# Reading a nanobody's interface with a Trm112 family protein

A helical tryptophan marks this site on a bacterial Trm112 family protein, alongside hydrophobic and acidic loop residues. All structures and binding changes here are computed predictions, not observations.

Target: MALQPWFAQLLVCPESKKPLIYFRDENFLFCPDSKLKYRIEDDIPVLLVDEAERLSDERVAELLAAAREQGLVS

Starting nanobody: EVQLQESGGGLVQAGGSLRLSCAASGSISDLNSAGWYRQAPGKQREVVAVIFAGGNTPYVDSVKGRFTISRDNAKNTVYLQMNSLKPEDTAVYYCNVRFRARGRPSEWGKGTLVTVSS

Predicted complex (target, then binder):
Amino acid sequence: MALQPWFAQLLVCPESKKPLIYFRDENFLFCPDSKLKYRIEDDIPVLLVDEAERLSDERVAELLAAAREQGLVS
Amino acid sequence: EVQLQESGGGLVQAGGSLRLSCAASGSISDLNSAGWYRQAPGKQREVVAVIFAGGNTPYVDSVKGRFTISRDNAKNTVYLQMNSLKPEDTAVYYCNVRFRARGRPSEWGKGTLVTVSS
């Protein structure tokens, strides 16, 4: 199940405090500033830094490019 | 394992108020999130309000300004204060708690019915 768009739009990264990018088809939340990927379990975001996946600079660049292609960022 | 039990539902006239309680059988001080969800007949369950440990407290637009989520860690209880109720708020309301432990599934209550008559 995907998060409702309105709900996803209200979420911020607990580390950077900046808006999270929601990848709906892959069903995860991404923070480019902190380089963290947050999972979603049973339609509930897991917004804990110590449970987040820390991403390489290469992966962050890939996700930012995908987000621009999908119109998720300006 | 923590069990959740909702209470405070019932039949209320439009414009009225209810306070839902979600009592946990154990401590809720170490959580990822606590939230209220609702499911109307024939519809998918939707999020109403969530408290995240990091400070996010999203509300669905249709209840913003009318509903308030809160928690009392000393009583291991999550609350939903519902004011200015409307018939479209009629649903079964479920409590959910996700704890900080990695890989631990969230806990769901059994639900409490709220019926708002016009």

Numbering runs sequentially along each chain, not by an antibody scheme. Every mutation is made in the running best, initially the starting nanobody.

## CDR3 and the charged loop

The binder's Ser106 only grazes target Ile44. Does p.Ser106Arg weaken predicted binding?

No, it strengthens it, and this mutant becomes the running best. Arginine packs against Ile44 and gives target Asp42 both a salt bridge and a backbone hydrogen bond. Its length and positive charge probably suit this acidic loop.

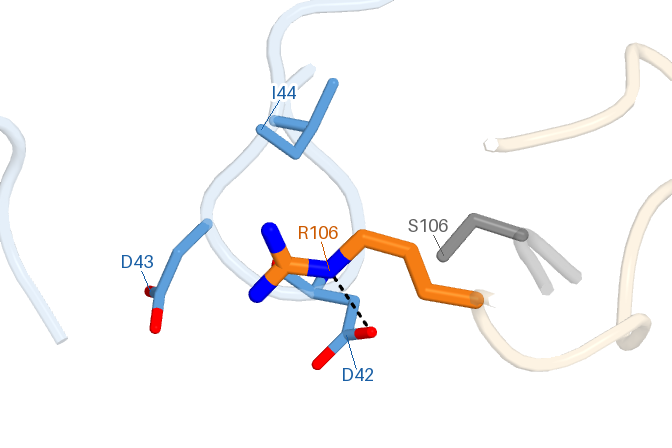
p.Ser106Arg beside target Asp42, Asp43 and Ile44, with the old side chain gray, the new one orange and the target blue. Dashes in these pictures mark polar contacts in a single prediction; only those that persist from model to model count as bonds in the text.

The binder's Arg102 rests against target Arg39, despite their like charges, and forms a salt bridge with Glu41. What is the predicted impact of p.Arg102Glu?

Binding strength falls sharply. Glutamate makes no lasting contact, perhaps because repulsion from Glu41 outweighs attraction to Arg39.

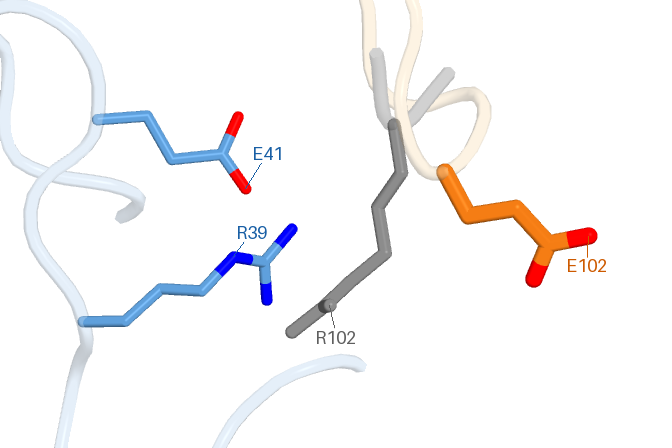
p.Arg102Glu with target Arg39 and Glu41.

## Across the three binding loops

In CDR1, the binder's Leu31 has no stable target contact. True or false: the p.Leu31Phe mutant and the running best are predicted to bind about equally?

False; the mutant binds far worse. Phenylalanine makes no stable contact either, and binder Arg106 loses its packing on target Ile44. The contacts offer no clear cause.

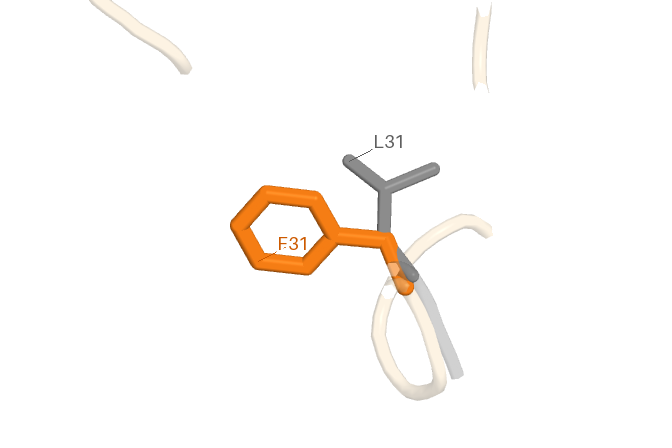
p.Leu31Phe, with no target residue near enough to draw.

In CDR2, the binder's Pro58 nestles against target Phe7, Leu10 and Leu11. Is the p.Pro58Tyr mutant a better predicted binder than the running best?

No, it is much poorer, and its position on the target is uncertain. Tyrosine may be too bulky for a spot that fits proline's compact ring.

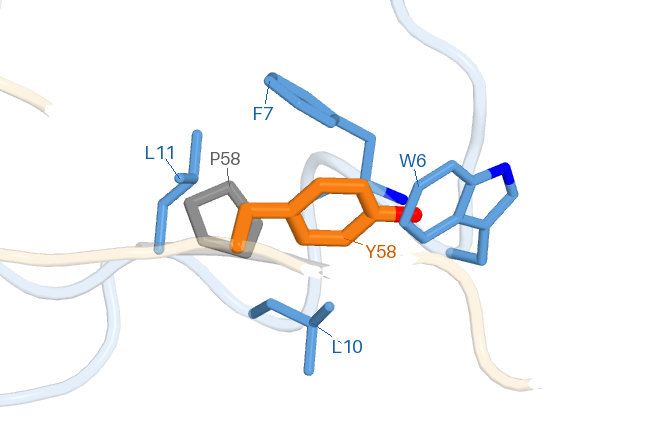
p.Pro58Tyr overlaid on the earlier design's pose, with target Trp6, Phe7, Leu10 and Leu11.

The binder's Arg100, in CDR3, lies against target Leu48 and forms a salt bridge with Asp50. What would you expect p.Arg100Phe to do to binding, if anything?

It probably weakens it greatly. The ring touches target Val46 and Leu48, but that packing apparently cannot replace the charge pair.

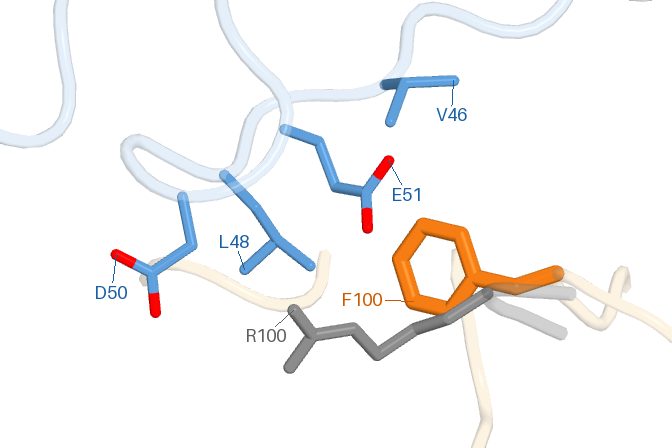
p.Arg100Phe with target Val46, Leu48, Asp50 and Glu51.

The binder's Arg102 still reaches target Arg39 and Glu41. Does p.Arg102Val weaken predicted binding?

Yes, though less than glutamate does. Valine holds neither partner, and binder Arg106 loses its salt bridge to target Asp42. Both substitutions suggest that a long, positive side chain suits position 102.

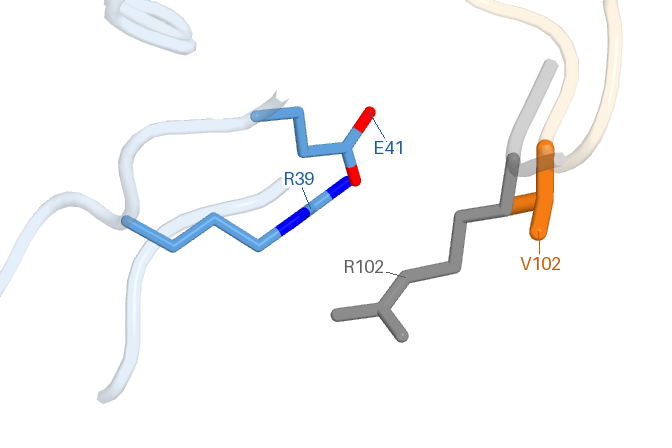
p.Arg102Val with target Arg39 and Glu41.

The binder's Asn32, in CDR1, hydrogen-bonds to the backbone of target Pro45. How does p.Asn32Val affect predicted binding strength?

It drops steeply. Valine touches target Val46 but has no side-chain group for that hydrogen bond, which probably helps position the loop.

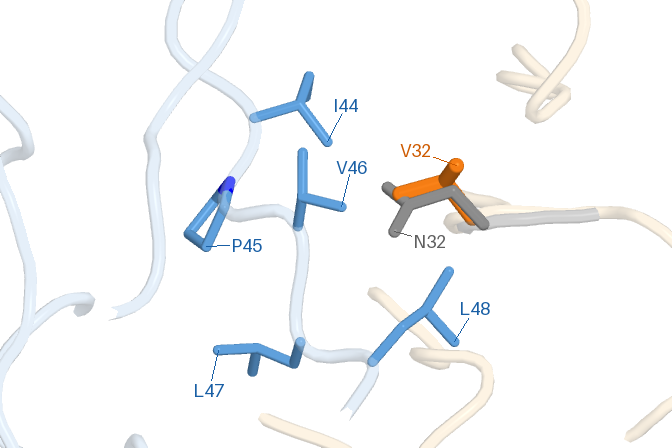
p.Asn32Val along target Ile44, Pro45, Val46, Leu47 and Leu48.

The binder's Asn56, in CDR2, touches target Leu11, Val12 and Leu47 and hydrogen-bonds to the Val12 backbone. True or false: p.Asn56Arg leaves predicted binding about the same?

False; the mutant binds much worse and cannot be placed reliably. A long, charged side chain likely fits poorly among these hydrophobic residues.

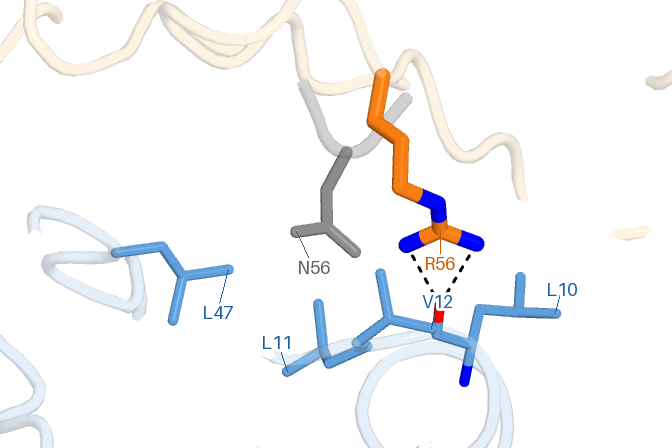
p.Asn56Arg with target Leu10, Leu11, Val12 and Leu47.

The binder's Arg100 retains its contacts with target Leu48 and Asp50. Is the p.Arg100His mutant predicted to outperform the running best?

No, it is a far poorer binder. Histidine keeps Leu48 but, being shorter and mostly neutral, loses the salt bridge. Phenylalanine loses it too, which points to Asp50 as an important partner.

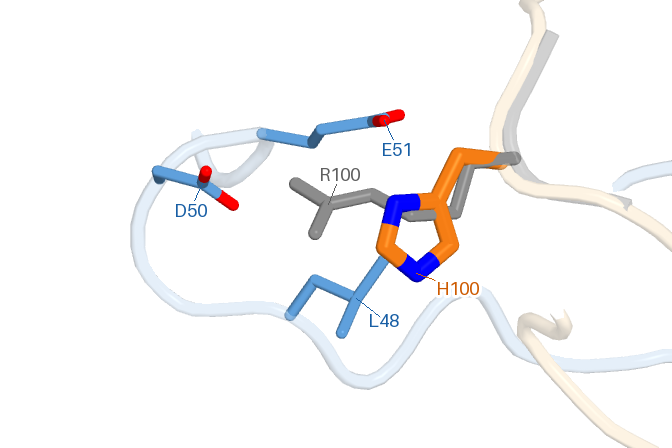
p.Arg100His with target Leu48, Asp50 and Glu51.

## CDR2 and the hydrophobic patch

The binder's Gly54 only brushes target Pro14, Lys17, Leu47 and Leu48. What would you expect from p.Gly54Ile?

Probably much weaker binding. Isoleucine packs against Pro14 and Leu47, but binder Asn56 and Pro58 both lose target Leu11. The loop may need glycine's small size or backbone freedom.

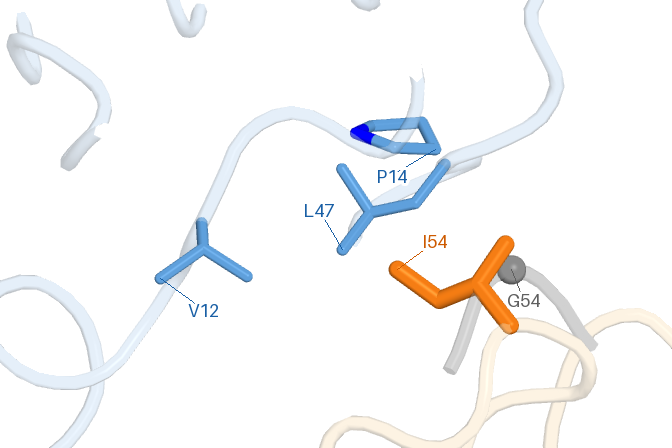
p.Gly54Ile with target Val12, Pro14 and Leu47.

The binder's Ala53 makes only glancing contact with target Leu48. Does p.Ala53Met make a weaker predicted binder?

No, a stronger one, which becomes the running best. Methionine also just skims Leu48, so the benefit may be indirect. Binder Asn32 regains contact with target Val46 and a hydrogen bond to the Leu47 backbone, while binder Val47 again touches target Phe7.

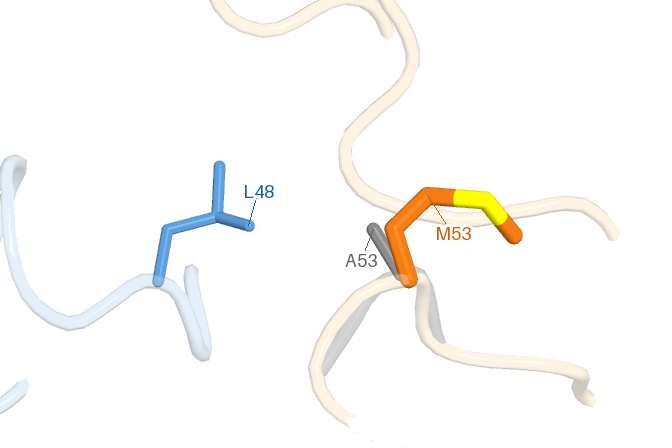
p.Ala53Met beside target Leu48.

The binder's Phe52 sits among target Phe7, Ile44, Pro45 and Leu47. What is the predicted impact of p.Phe52Ile?

Binding strength decreases. Isoleucine keeps the other partners but loses Ile44, as does binder Val50. It probably fills this space less well, and new CDR3 salt bridges do not compensate.

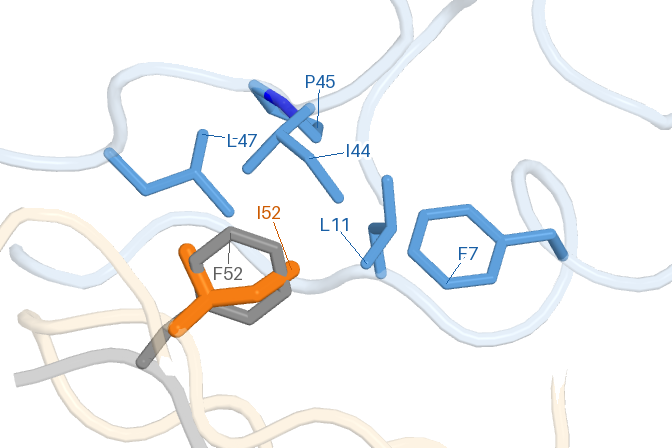
p.Phe52Ile with target Phe7, Leu11, Ile44, Pro45 and Leu47.

The binder's Phe52 remains against those same target residues. True or false: the p.Phe52Trp mutant and the running best have similar predicted affinity?

False; the mutant binds far worse. Tryptophan also loses target Ile44, the nanobody shifts, and binder Asn32 loses its hydrogen bond to target Pro45. Size and shape seem to matter here beyond hydrophobicity alone.

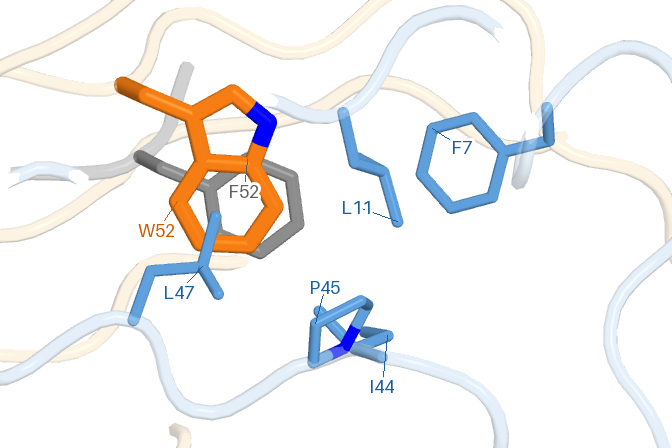
p.Phe52Trp with target Phe7, Leu11, Ile44, Pro45 and Leu47.

## CDR3 around the target's Glu41

The binder's Arg98 touches target Ile44 and forms a salt bridge with Glu41, close to the like-charged Arg39. Is the p.Arg98Lys mutant a better predicted binder?

Yes, and it becomes the running best. Lysine keeps both partners without crowding Arg39, so reduced repulsion may explain the gain. The improvement comes even though binder Arg106 loses its salt bridge to target Asp42.

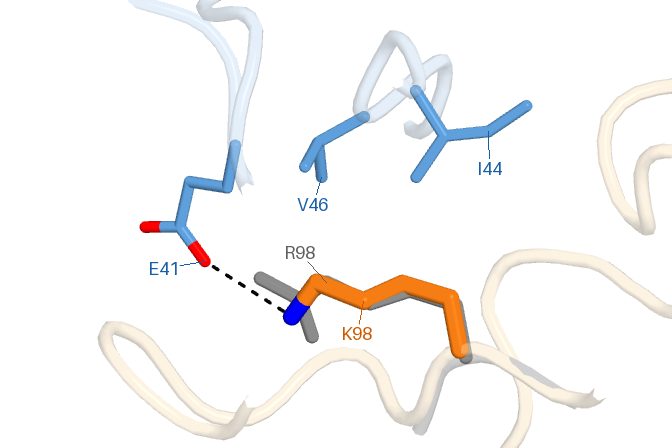
p.Arg98Lys with target Glu41, Ile44 and Val46.

The binder's Lys98 now pairs with target Glu41 and touches Ile44. What would you expect p.Lys98Glu to do to binding?

It probably weakens it severely. Glutamate keeps Ile44 but puts a negative charge beside Glu41, and binder Gly103 loses its hydrogen bond to that residue. Repulsion is the likely cause.

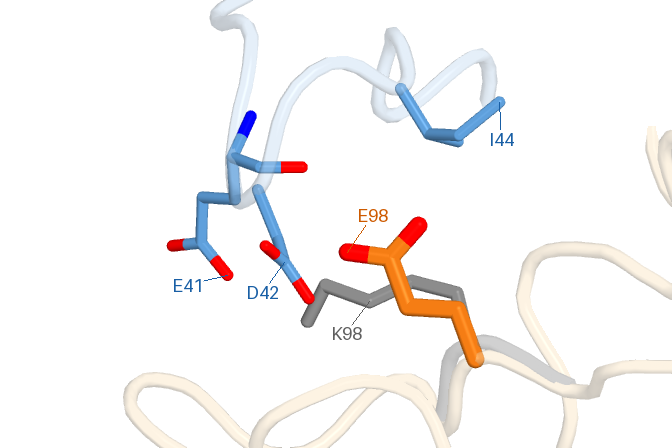
p.Lys98Glu with target Glu41, Asp42 and Ile44.

The backbone of the binder's Gly103 hydrogen-bonds to target Glu41. Does p.Gly103Leu weaken predicted binding?

Yes. Leucine makes no persistent contact, and binder Arg106 loses its hydrogen bonds with target Asp42, although binder Arg102 regains a salt bridge to Glu41. Glycine may permit a loop shape that leucine disfavors.

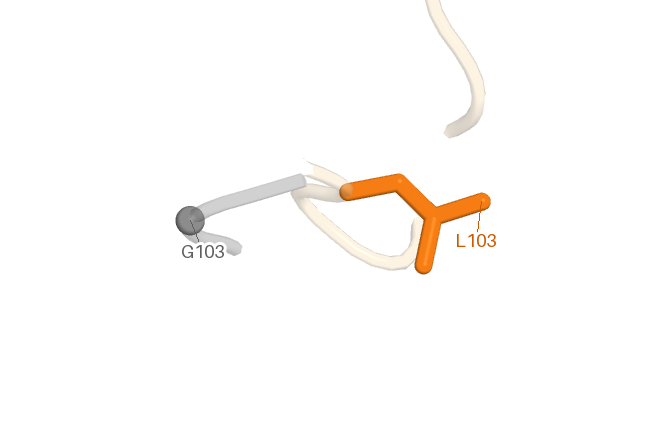
p.Gly103Leu with the old binder overlaid on the new pose and no target residue near enough to draw.

The binder's Lys98 still contacts target Glu41 and Ile44. How does p.Lys98Gly affect predicted binding strength?

It is essentially unaffected, and the running best keeps lysine. Glycine loses both contacts, but binder Arg106 recovers its salt bridge to target Asp42 and binder Arg100 touches target Glu51, perhaps compensating. Avoiding repulsion at position 98 may matter more than making a salt bridge.

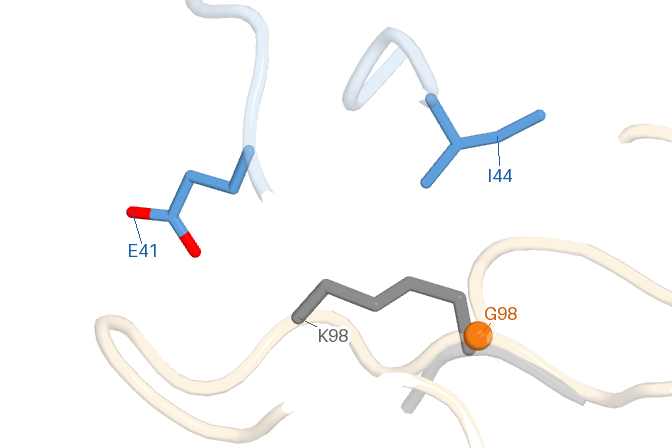
p.Lys98Gly with target Glu41 and Ile44.

## The whole interface

The best design overall carries p.Ser106Arg, p.Ala53Met and p.Arg98Lys. It is predicted to bind far better than the starting nanobody, with a confidently modelled interface.

Final nanobody: EVQLQESGGGLVQAGGSLRLSCAASGSISDLNSAGWYRQAPGKQREVVAVIFMGGNTPYVDSVKGRFTISRDNAKNTVYLQMNSLKPEDTAVYYCNVKFRARGRPREWGKGTLVTVSS

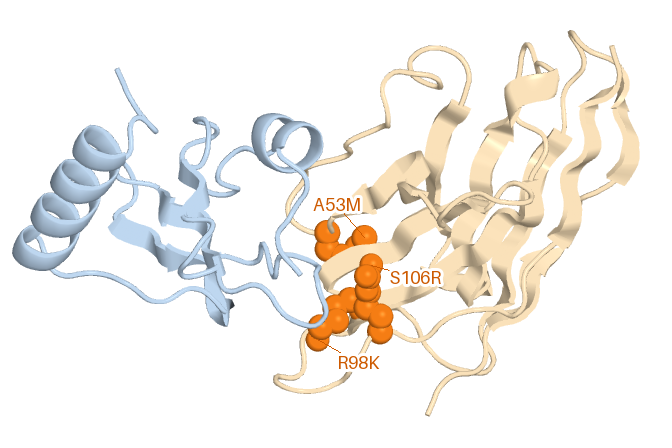
The final complex, with the target pale blue, the binder pale orange and the changed side chains as orange spheres.

Against the target's hydrophobic patch, including Phe7, Leu10, Leu11, Ile44 and Leu47, the predictions favor a close fit from binder Phe52 and Pro58. Framework Val47 and Val60 cover target Trp6, though neither is tested. Binder Asn32 and Asn56 supply short polar side chains for the target backbone, and Met53 appears to help indirectly.

Along the acidic edge, the predictions favor positive CDR3 side chains: binder Arg100 at target Asp50, Arg106 at Asp42, and Arg102 near Arg39 and Glu41. At binder position 98, lysine is preferred to arginine, with glycine about as good as lysine.

They disfavor glutamate at binder positions 98 and 102, bulky replacements for Gly54, Asn56, Pro58 or Gly103, and isoleucine or tryptophan at 52. They also argue against trading the polar contacts of Asn32 or Arg100 for hydrophobic ones, and against phenylalanine at 31, even though that position makes no stable target contact.